Side-chain swaps in an antibody Fv against ribonuclease VapC

Target, ribonuclease VapC: MYLVDTNVFLEILLDQENADNAERFLRETPPSELAVSDFSVYSIGIILFKQKKHGVFREFVEDVLLRGGLSLLRLTPFDFESLVEASRKFHLDFDDAYQYTLARKYGLRIVSYDLDFDATDICRVTPLQAMR

Starting Fv: VH: EVQLQESGPSLVKPSQTLSLTCSVTGDSITSHGWSWIRKFPGNKLEYMGYITTSGNKYYHPSLKSRISITRDTSKNQYYLQLNSVTTEDTATYYCASRRLPVWGAGTTVTVSS VL: DIVLTQSPATLSVTPGDSVSLSCRASQSVYKSLHWYQQKSHESPRLLIKYASELHSGIPSRFSGSGSGTDFTLSINSVETEDFGMYFCQQRVENPRTFGGGTKLEIK

This is the structural model for those sequences.
Amino acid sequence: MYLVDTNVFLEILLDQENADNAERFLRETPPSELAVSDFSVYSIGIILFKQKKHGVFREFVEDVLLRGGLSLLRLTPFDFESLVEASRKFHLDFDDAYQYTLARKYGLRIVSYDLDFDATDICRVTPLQAMR
Amino acid sequence: EVQLQESGPSLVKPSQTLSLTCSVTGDSITSHGWSWIRKFPGNKLEYMGYITTSGNKYYHPSLKSRISITRDTSKNQYYLQLNSVTTEDTATYYCASRRLPVWGAGTTVTVSS
Amino acid sequence: DIVLTQSPATLSVTPGDSVSLSCRASQSVYKSLHWYQQKSHESPRLLIKYASELHSGIPSRFSGSGSGTDFTLSINSVETEDFGMYFCQQRVENPRTFGGGTKLEIK
């Protein structure tokens, strides 16, 4: 089961270089094997609203969360000490530490283009690697 | 609603450079990736290349030595340059969104002496 | 390069007939196979994305099926407006490639 990092969705939503591989991964993987964090949803919202792409955000929520059936996961206040410790131990910024801590809490692998996760003990794969 | 319109010469001499412009309306040029595609006589389609939202470029290997795709944010346009053309470059040229199902009407370019 | 082979090259039919057009890939393209229609003097129009997903605004008489290497576009009860060229396209890897096309013409 995979936690899909924010940058994988942004590849698609912002038509970036890896958009086709990212979309194929999400379409070819059963929704029951995929999760997204509340943090990723909020980060995507901030980015799209700054670009005045409110309709794109609406479609993202509908396609991924409402009809797509991906699990929406979150940390609680009891998890934030682990987040702080992960940030210090692996030199992660807040958003990477949040995702790492969530993945450890639920026993997930991370699908991401962010190399910073390679400094951790979690198994990171790209969308293309996850499809092998 | 995104709309695309090709413009440029309809006739180019061999060994010259073919230069085409795609004018984009309905959205910012930096909001999407953009492609050039051509259709040869005989209805064969070739995907020539694209420019991404970040400005990264991909070119078909057979064209890589002769092709350039660029954009101008201030004019909301992107461009095709194809150097050293031959009669085999005679085709209808389309601009298209990289991932949206939006194409221009096409412009026919004949390469002839 | 992934080669897409379309067959038949030409298909002559009477309005009301049902037809199937084939697209075969030289290697797996998963479901990343898209179908376009192009009528004379028009730009290509997307019909089917991801092998089987009907694009918005396309009549329901069009349908697509297949995965991997073998794909079919079906037109149930062909109408006079359906005559023209049909192309498949893959977007699994660069270069993105098109099939050679199938011409659908009136018998």
């Amino acid at each position: 089961m995979y936690l899909v990092d924010t940058n994988v969705f942004l590849e698609i939503l912002l038509d970036q270089e890896n958009a086709d591989n990212a979309e194929r991964f999400l379409r070819e993987t059963p929704p029951s094997e995929l999760a997204v964090s509340d943090f990723s949803v909020y980060s995507i919202g901030i980015i799209l609203f700054k670009q005045k792409k409110h309709g794109v955000f609406r479609e993202f929520v509908e396609d991924v969360l409402l009809r797509g059936g991906l699990s929406l996961l979150r940390l609680t206040p009891f998890d934030f000490e682990s987040l702080v410790e992960a940030s210090r131990k692996f030199h992660l910024d807040f958003d990477d530490a949040y995702q790492y801590t969530l993945a450890r809490k639920y026993g997930l692998r991370i699908v991401s283009y962010d190399l910073d996760f390679d400094a951790t003990d979690i198994c990171r794969v790209t969308p293309l690697q996850a499809m092998r | 609603e995104v709309q695309l319109q090709e413009s440029g010469p309809s006739l180019v001499k061999p060994s010259q450079t073919l230069s085409l412009t795609c004018s984009v309306t309905g959205d910012s040029i930096t909001s999407h990736g953009w492609s050039w595609i051509r259709k040869f006589p005989g209805n064969k389609l070739e995907y020539m290349g694209y420019i991404t939202t970040s400005g990264n470029k991909y070119y078909h290997p057979s064209l890589k030595s002769r092709i350039s795709i660029t954009r101008d944010t201030s004019k909301n346009q992107y461009y095709l340059q194809l150097n050293s053309v031959t009669t085999e470059d005679t085709a209808t040229y389309y601009c298209a969104s990289r991932r949206l199902p939006v194409w221009g009407a096409g412009t026919t370019v004949t390469v002839s002496s | 390069d992934i080669v897409l082979t379309q067959s038949p090259a030409t298909l002559s039919v009477t309005p009301g007939d049902s037809v199937s057009l084939s697209c075969r890939a030289s290697q797996s393209v998963y479901k990343s196979l898209h179908w376009y229609q192009q009528k004379s003097h028009e730009s290509p129009r997307l019909l089917i994305k991801y092998a089987s997903e009907l694009h918005s605004g396309i009549p329901s008489r069009f349908s697509g099926s297949g995965s991997g290497t073998d794909f079919t576009l079906s037109i149930n009860s062909v109408e006079t407006e359906d005559f023209g060229m049909y192309f498949c396209q893959q977007r699994v890897e660069n270069p993105r490639t098109f099939g050679g096309g199938t011409k659908l013409e009136i018998k």

The Fv sits on a largely acidic stretch of VapC running from Leu14 through the Asp15–Glu17 loop into a helix bearing Asp20, Glu23, Arg24 and Arg27. Numbering is sequential along each chain, and binder residues are marked VH or VL. All structures and outcomes here come from computed predictions, not measurements of affinity. The starting Fv is the first baseline.

Relative to the baseline, VH S31N makes the predicted interaction neither stronger nor weaker. In CDR-H1, VH Ser31 only grazes the target's Leu14 and Lys53. The longer Asn rests against Lys53, apparently to little effect.

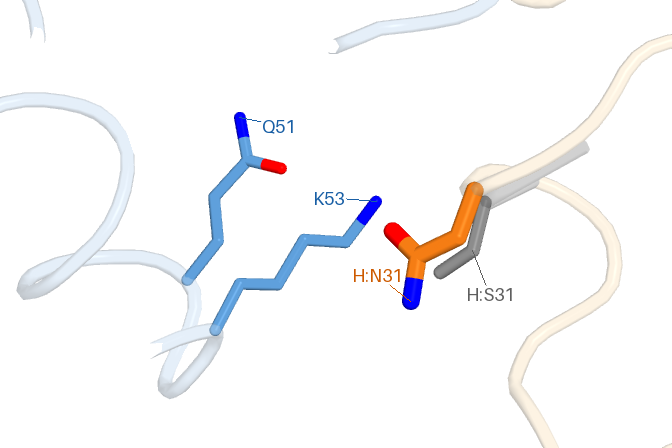
VH S31N near target Gln51 and Lys53, with the old side chain gray, the new one orange and target residues blue. Each close-up shows one of several predicted models, with close polar atoms joined by dashes; the description keeps to bonds found in a majority of the models.

In silico, VH R99L should lower affinity sharply. VH Arg99, in CDR-H3, forms salt bridges with target Asp15, Asp20 and Glu23 and lies against Ala19. With Leu, the Fv cannot be placed reliably, probably because a hydrocarbon side chain leaves the clustered carboxylates without their positive partner.

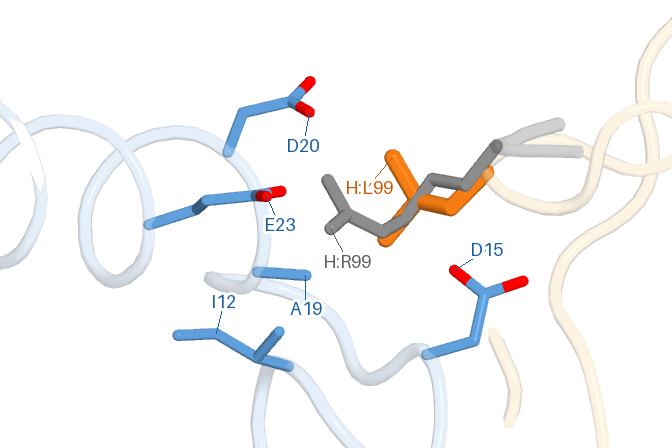
VH R99L with target Ile12, Asp15, Ala19, Asp20 and Glu23.

With VH S31N and G33Q together, predicted binding holds steady. VH Gly33 offers only a backbone hydrogen bond to target Asp15. Gln keeps it and adds bonds to the Asp15 side chain and the backbone of Asp15 and Gln16, while VH Asn31 stays peripheral. Nearby, VH His32 bonds to Asp15, VH Thr53 trades Asp15 for Gln16, and VH Arg98 loses its Asp15 salt bridge. Gains and losses may cancel, and the baseline stays.

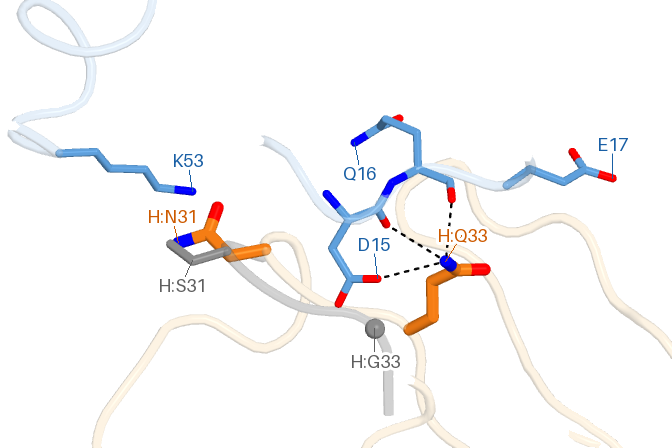
VH G33Q and S31N with target Asp15, Gln16, Glu17 and Lys53.

The VH S31L and H32R variant is predicted to bind worse. Both CDR-H1 positions merely skim the target before and after, and the new Arg forms no salt bridge with nearby Asp15. VL Arg91 even gains one with target Asp20, so the contacts do not explain the decline.

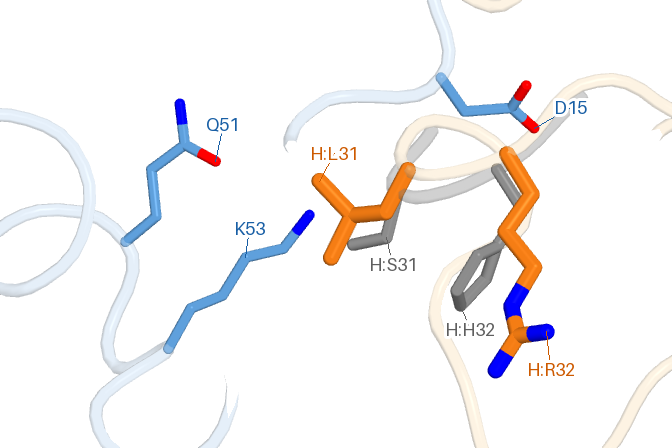
VH S31L and H32R with target Asp15, Gln51 and Lys53.

Here VH T53N and VL E53I are examined. Predicted binding is greatly diminished, and no dependable pose emerges. In the baseline, VH Thr53 in CDR-H2 hydrogen-bonds to the backbone of target Leu14 and Asp15, and VL Glu53 in CDR-L2 pairs with Arg27. Asn changes the hydrogen-bonding geometry and Ile removes the charge; either could be responsible.

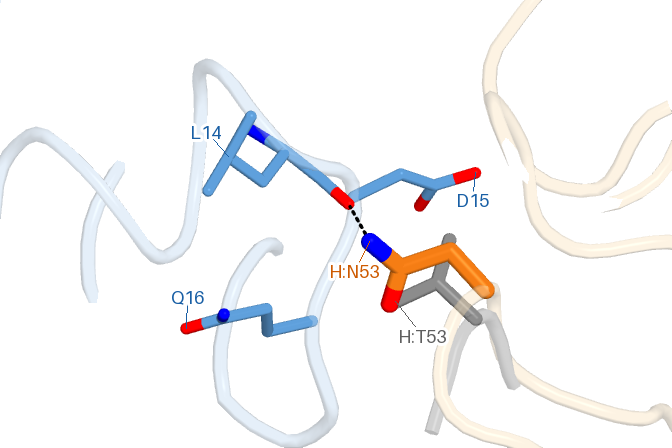
VH T53N with target Leu14, Asp15 and Gln16.

The modelled complex with VH R98M holds together far less tightly than the baseline, with no convincing placement of the Fv. VH Arg98, in CDR-H3, bridges to target Asp15 and bonds to the Gln16 backbone. Met is long but can do neither. The G33Q-containing variant lost that salt bridge at no net cost, so backbone bonding or general positive charge may also matter.

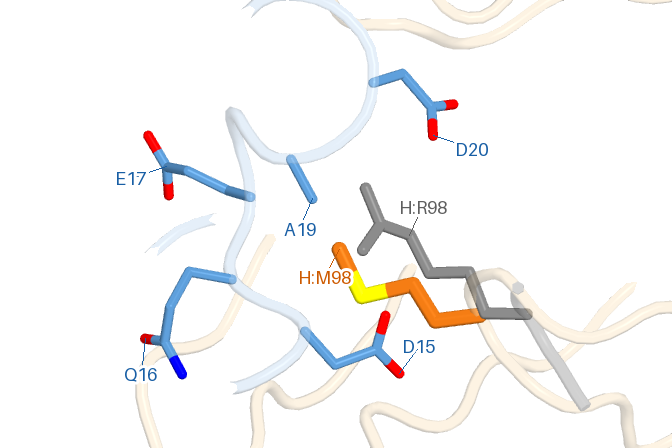
VH R98M with target Asp15, Gln16, Glu17, Ala19 and Asp20.

Relative to the baseline, VH I29V with G33Q makes the predicted interaction stronger. VH Gln33 again adds side-chain bonds to the target's Asp15–Gln16 loop, with the same rearrangement around it, and VH Asp27 now forms a salt bridge with target Lys53. Position 29 makes no lasting contact as Ile or Val. Since G33Q was neutral alongside S31N, the smaller Val may help by adjusting CDR-H1, but neither swap is isolated. This pair becomes the baseline.

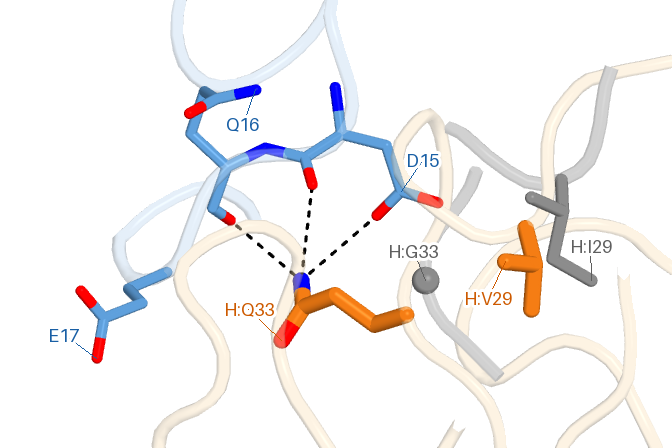
VH G33Q and I29V with target Asp15, Gln16 and Glu17.

In silico, VH N56Y with VL Y50N should lower affinity substantially. In the starting complex, VH Asn56 hydrogen-bonds to target Glu17, while VL Tyr50 bonds to Glu23 and leans on Glu23 and Arg27. The variant has no trustworthy pose. Added bulk in CDR-H2 and a lost aromatic ring in CDR-L2 are both plausible causes.

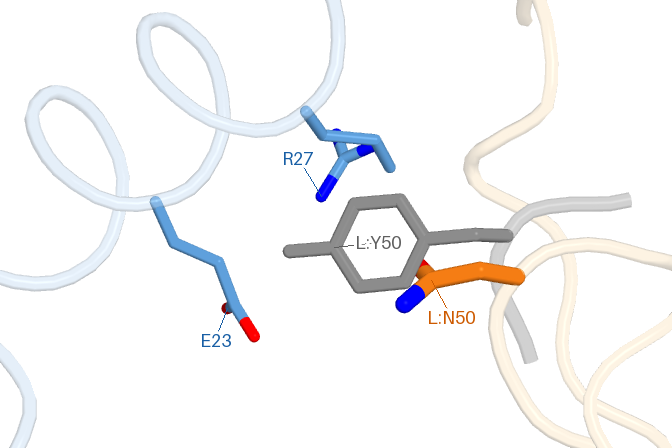
VL Y50N with target Glu23 and Arg27.

With VH T52L and VL V92A, predicted binding improves. VH Leu52 lies against target Glu17 as Thr did, offering more nonpolar surface to its carbon chain. In CDR-L3, VL Val92 rested on Arg24, whereas Ala only brushes Leu128. The pose shifts: VH Tyr50 bonds to Glu17, VH Arg98 to the Glu17 backbone, and VH Thr53 to the Asp15 backbone again. The VH Asp27 salt bridge goes, as do the bonds to Asp15 from VH His32 and the VH Gln33 backbone. The gain may reflect this reseating, and both swaps carry forward.

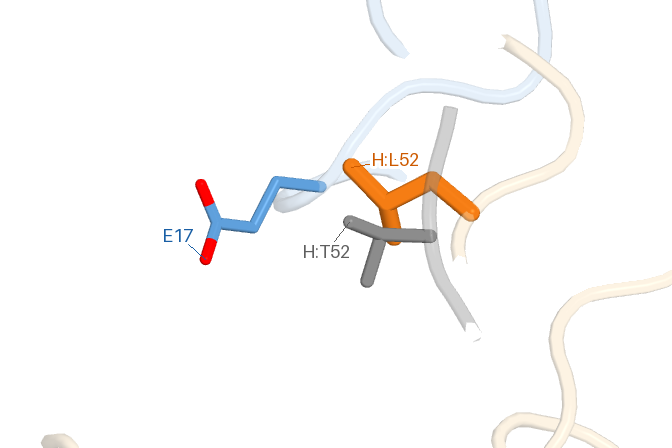
VH T52L with target Glu17.

The VH K57T and VL H55E variant is predicted to bind much worse, and its position on the target is uncertain. Neither VH Lys57 in CDR-H2 nor VL His55 in CDR-L2 touches the target consistently, so direct contacts offer no explanation.

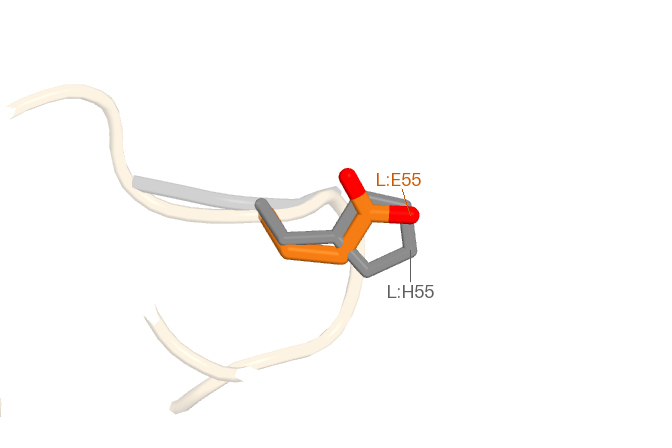
VL H55E overlaid on the baseline's pose, with no target residue close enough to draw.

Here VL H55E is examined alone. Predicted binding is enhanced, and the variant becomes the baseline. Like His, Glu makes no lasting target contact, but VL Tyr50 gains a hydrogen bond to target Asn21, suggesting an indirect effect on CDR-L2. This points to VH K57T, alone or in combination, as the source of the previous loss.

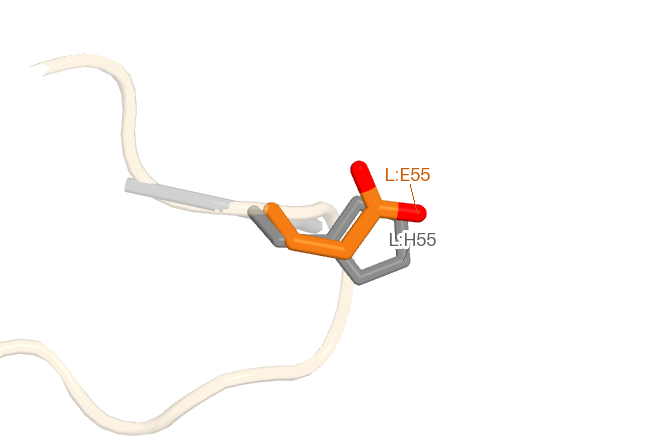
VL H55E, with no target residue near enough to be shown.

The modelled complex with VH S31A and R98N is far weaker than the baseline. VH position 31 grazes target Asp15 either way. The short VH Asn98 loses Arg's bond to the Glu17 backbone and hardly reaches Asp20, and new packing by VL Ser32 on Leu128 and VL Tyr50 on Asp20 does not compensate. Given the R98M result, losing Arg is the likelier cause.

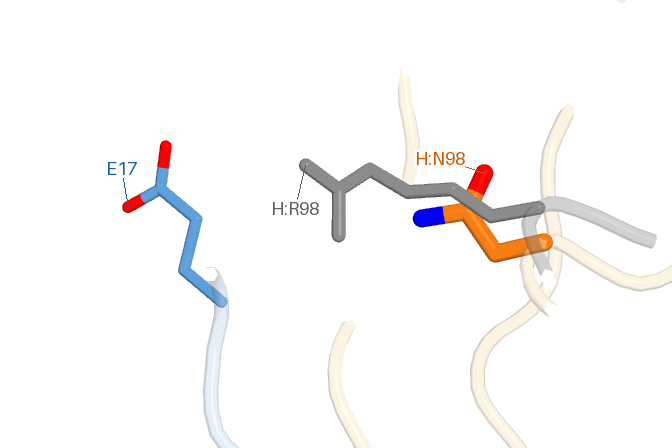
VH R98N with target Glu17.

Relative to the baseline, VH L52T with R98L makes the predicted interaction much weaker, leaving the pose unresolved. The first swap restores the smaller original side chain beside target Glu17, and the second removes the donor to the Glu17 backbone. Their shares are unknown, but Met, Asn and Leu at VH position 98 all accompany large losses, suggesting a need for both reach and a charged, hydrogen-bonding tip.

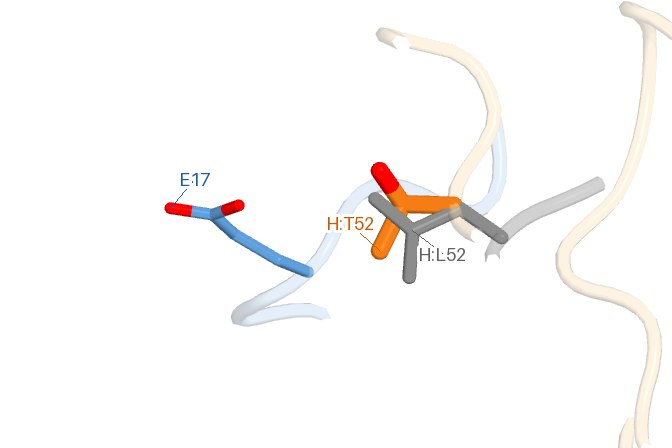
VH L52T with target Glu17.

In silico, VH R99T with VL Y50R should lower affinity steeply, and no credible complex results. Thr cannot reproduce the salt bridges from VH Arg99 to target Asp15, Asp20 and Glu23. VL Tyr50 by now bonds to Asn21 and the Asp20 backbone and lies against Arg24 and Met131, so Arg there would put positive charge near target Arg24. Either swap could account for the loss.

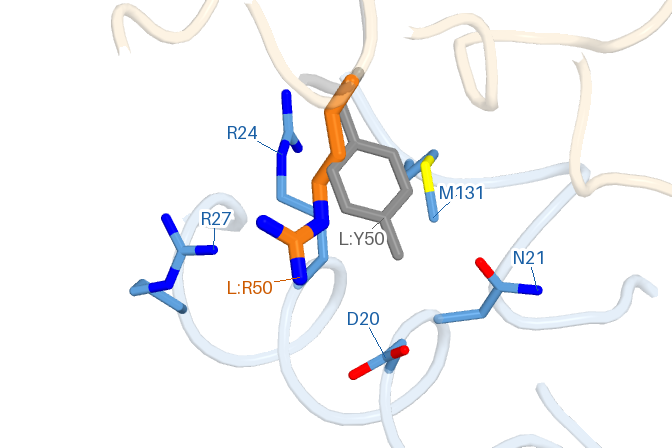
VL Y50R overlaid on the baseline's pose, with target Asp20, Asn21, Arg24, Arg27 and Met131.

With VL Y50H, predicted binding weakens greatly, and the Fv has no well-defined position. His keeps an aromatic ring but is shorter and lacks the hydroxyl. It probably cannot cover target Arg24 and Met131 while also bonding to Asp20 and Asn21, as Tyr does.

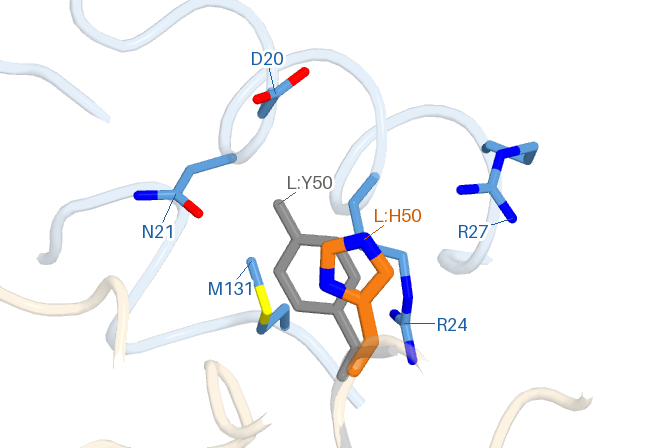
VL Y50H overlaid on the baseline's pose, with target Asp20, Asn21, Arg24, Arg27 and Met131.

The best design overall carries VH I29V, G33Q and T52L with VL V92A and H55E. It is predicted to bind far better than the starting Fv, and its interface is modelled with confidence.

Final Fv: VH: EVQLQESGPSLVKPSQTLSLTCSVTGDSVTSHQWSWIRKFPGNKLEYMGYILTSGNKYYHPSLKSRISITRDTSKNQYYLQLNSVTTEDTATYYCASRRLPVWGAGTTVTVSS VL: DIVLTQSPATLSVTPGDSVSLSCRASQSVYKSLHWYQQKSHESPRLLIKYASELESGIPSRFSGSGSGTDFTLSINSVETEDFGMYFCQQRAENPRTFGGGTKLEIK

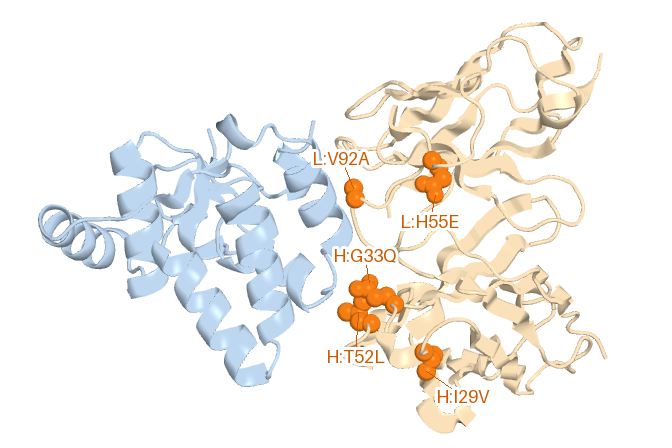
The final complex, with VapC pale blue, the Fv pale orange and side chains that differ from the start as orange spheres.

Against VapC, the predictions favor Arg at VH 99 for the Asp15, Asp20 and Glu23 cluster, Arg at VH 98 for the loop backbone, and Tyr at VL 50 to combine packing with hydrogen bonds along the helix. Single swaps support each of these. Around the target's Asp15–Glu17 loop, the favored design uses hydrogen-bonding side chains at VH Gln33, Tyr50 and Thr53 and nonpolar packing from VH Leu52, although their separate contributions are untested.

On the light-chain side, VL Glu53 supplies negative charge for target Arg24 and Arg27, despite lying near Glu28, while VL Tyr30 covers Leu128 and Gln129 and VL Lys31 rests on Met131 and Arg132. Away from direct contact, the predictions favor Glu at VL 55 and suggest keeping Lys at VH 57. They argue against neutral replacements for either CDR-H3 arginine, smaller or positive side chains at VL 50, and the bulky Leu–Arg pair at VH 31 and 32.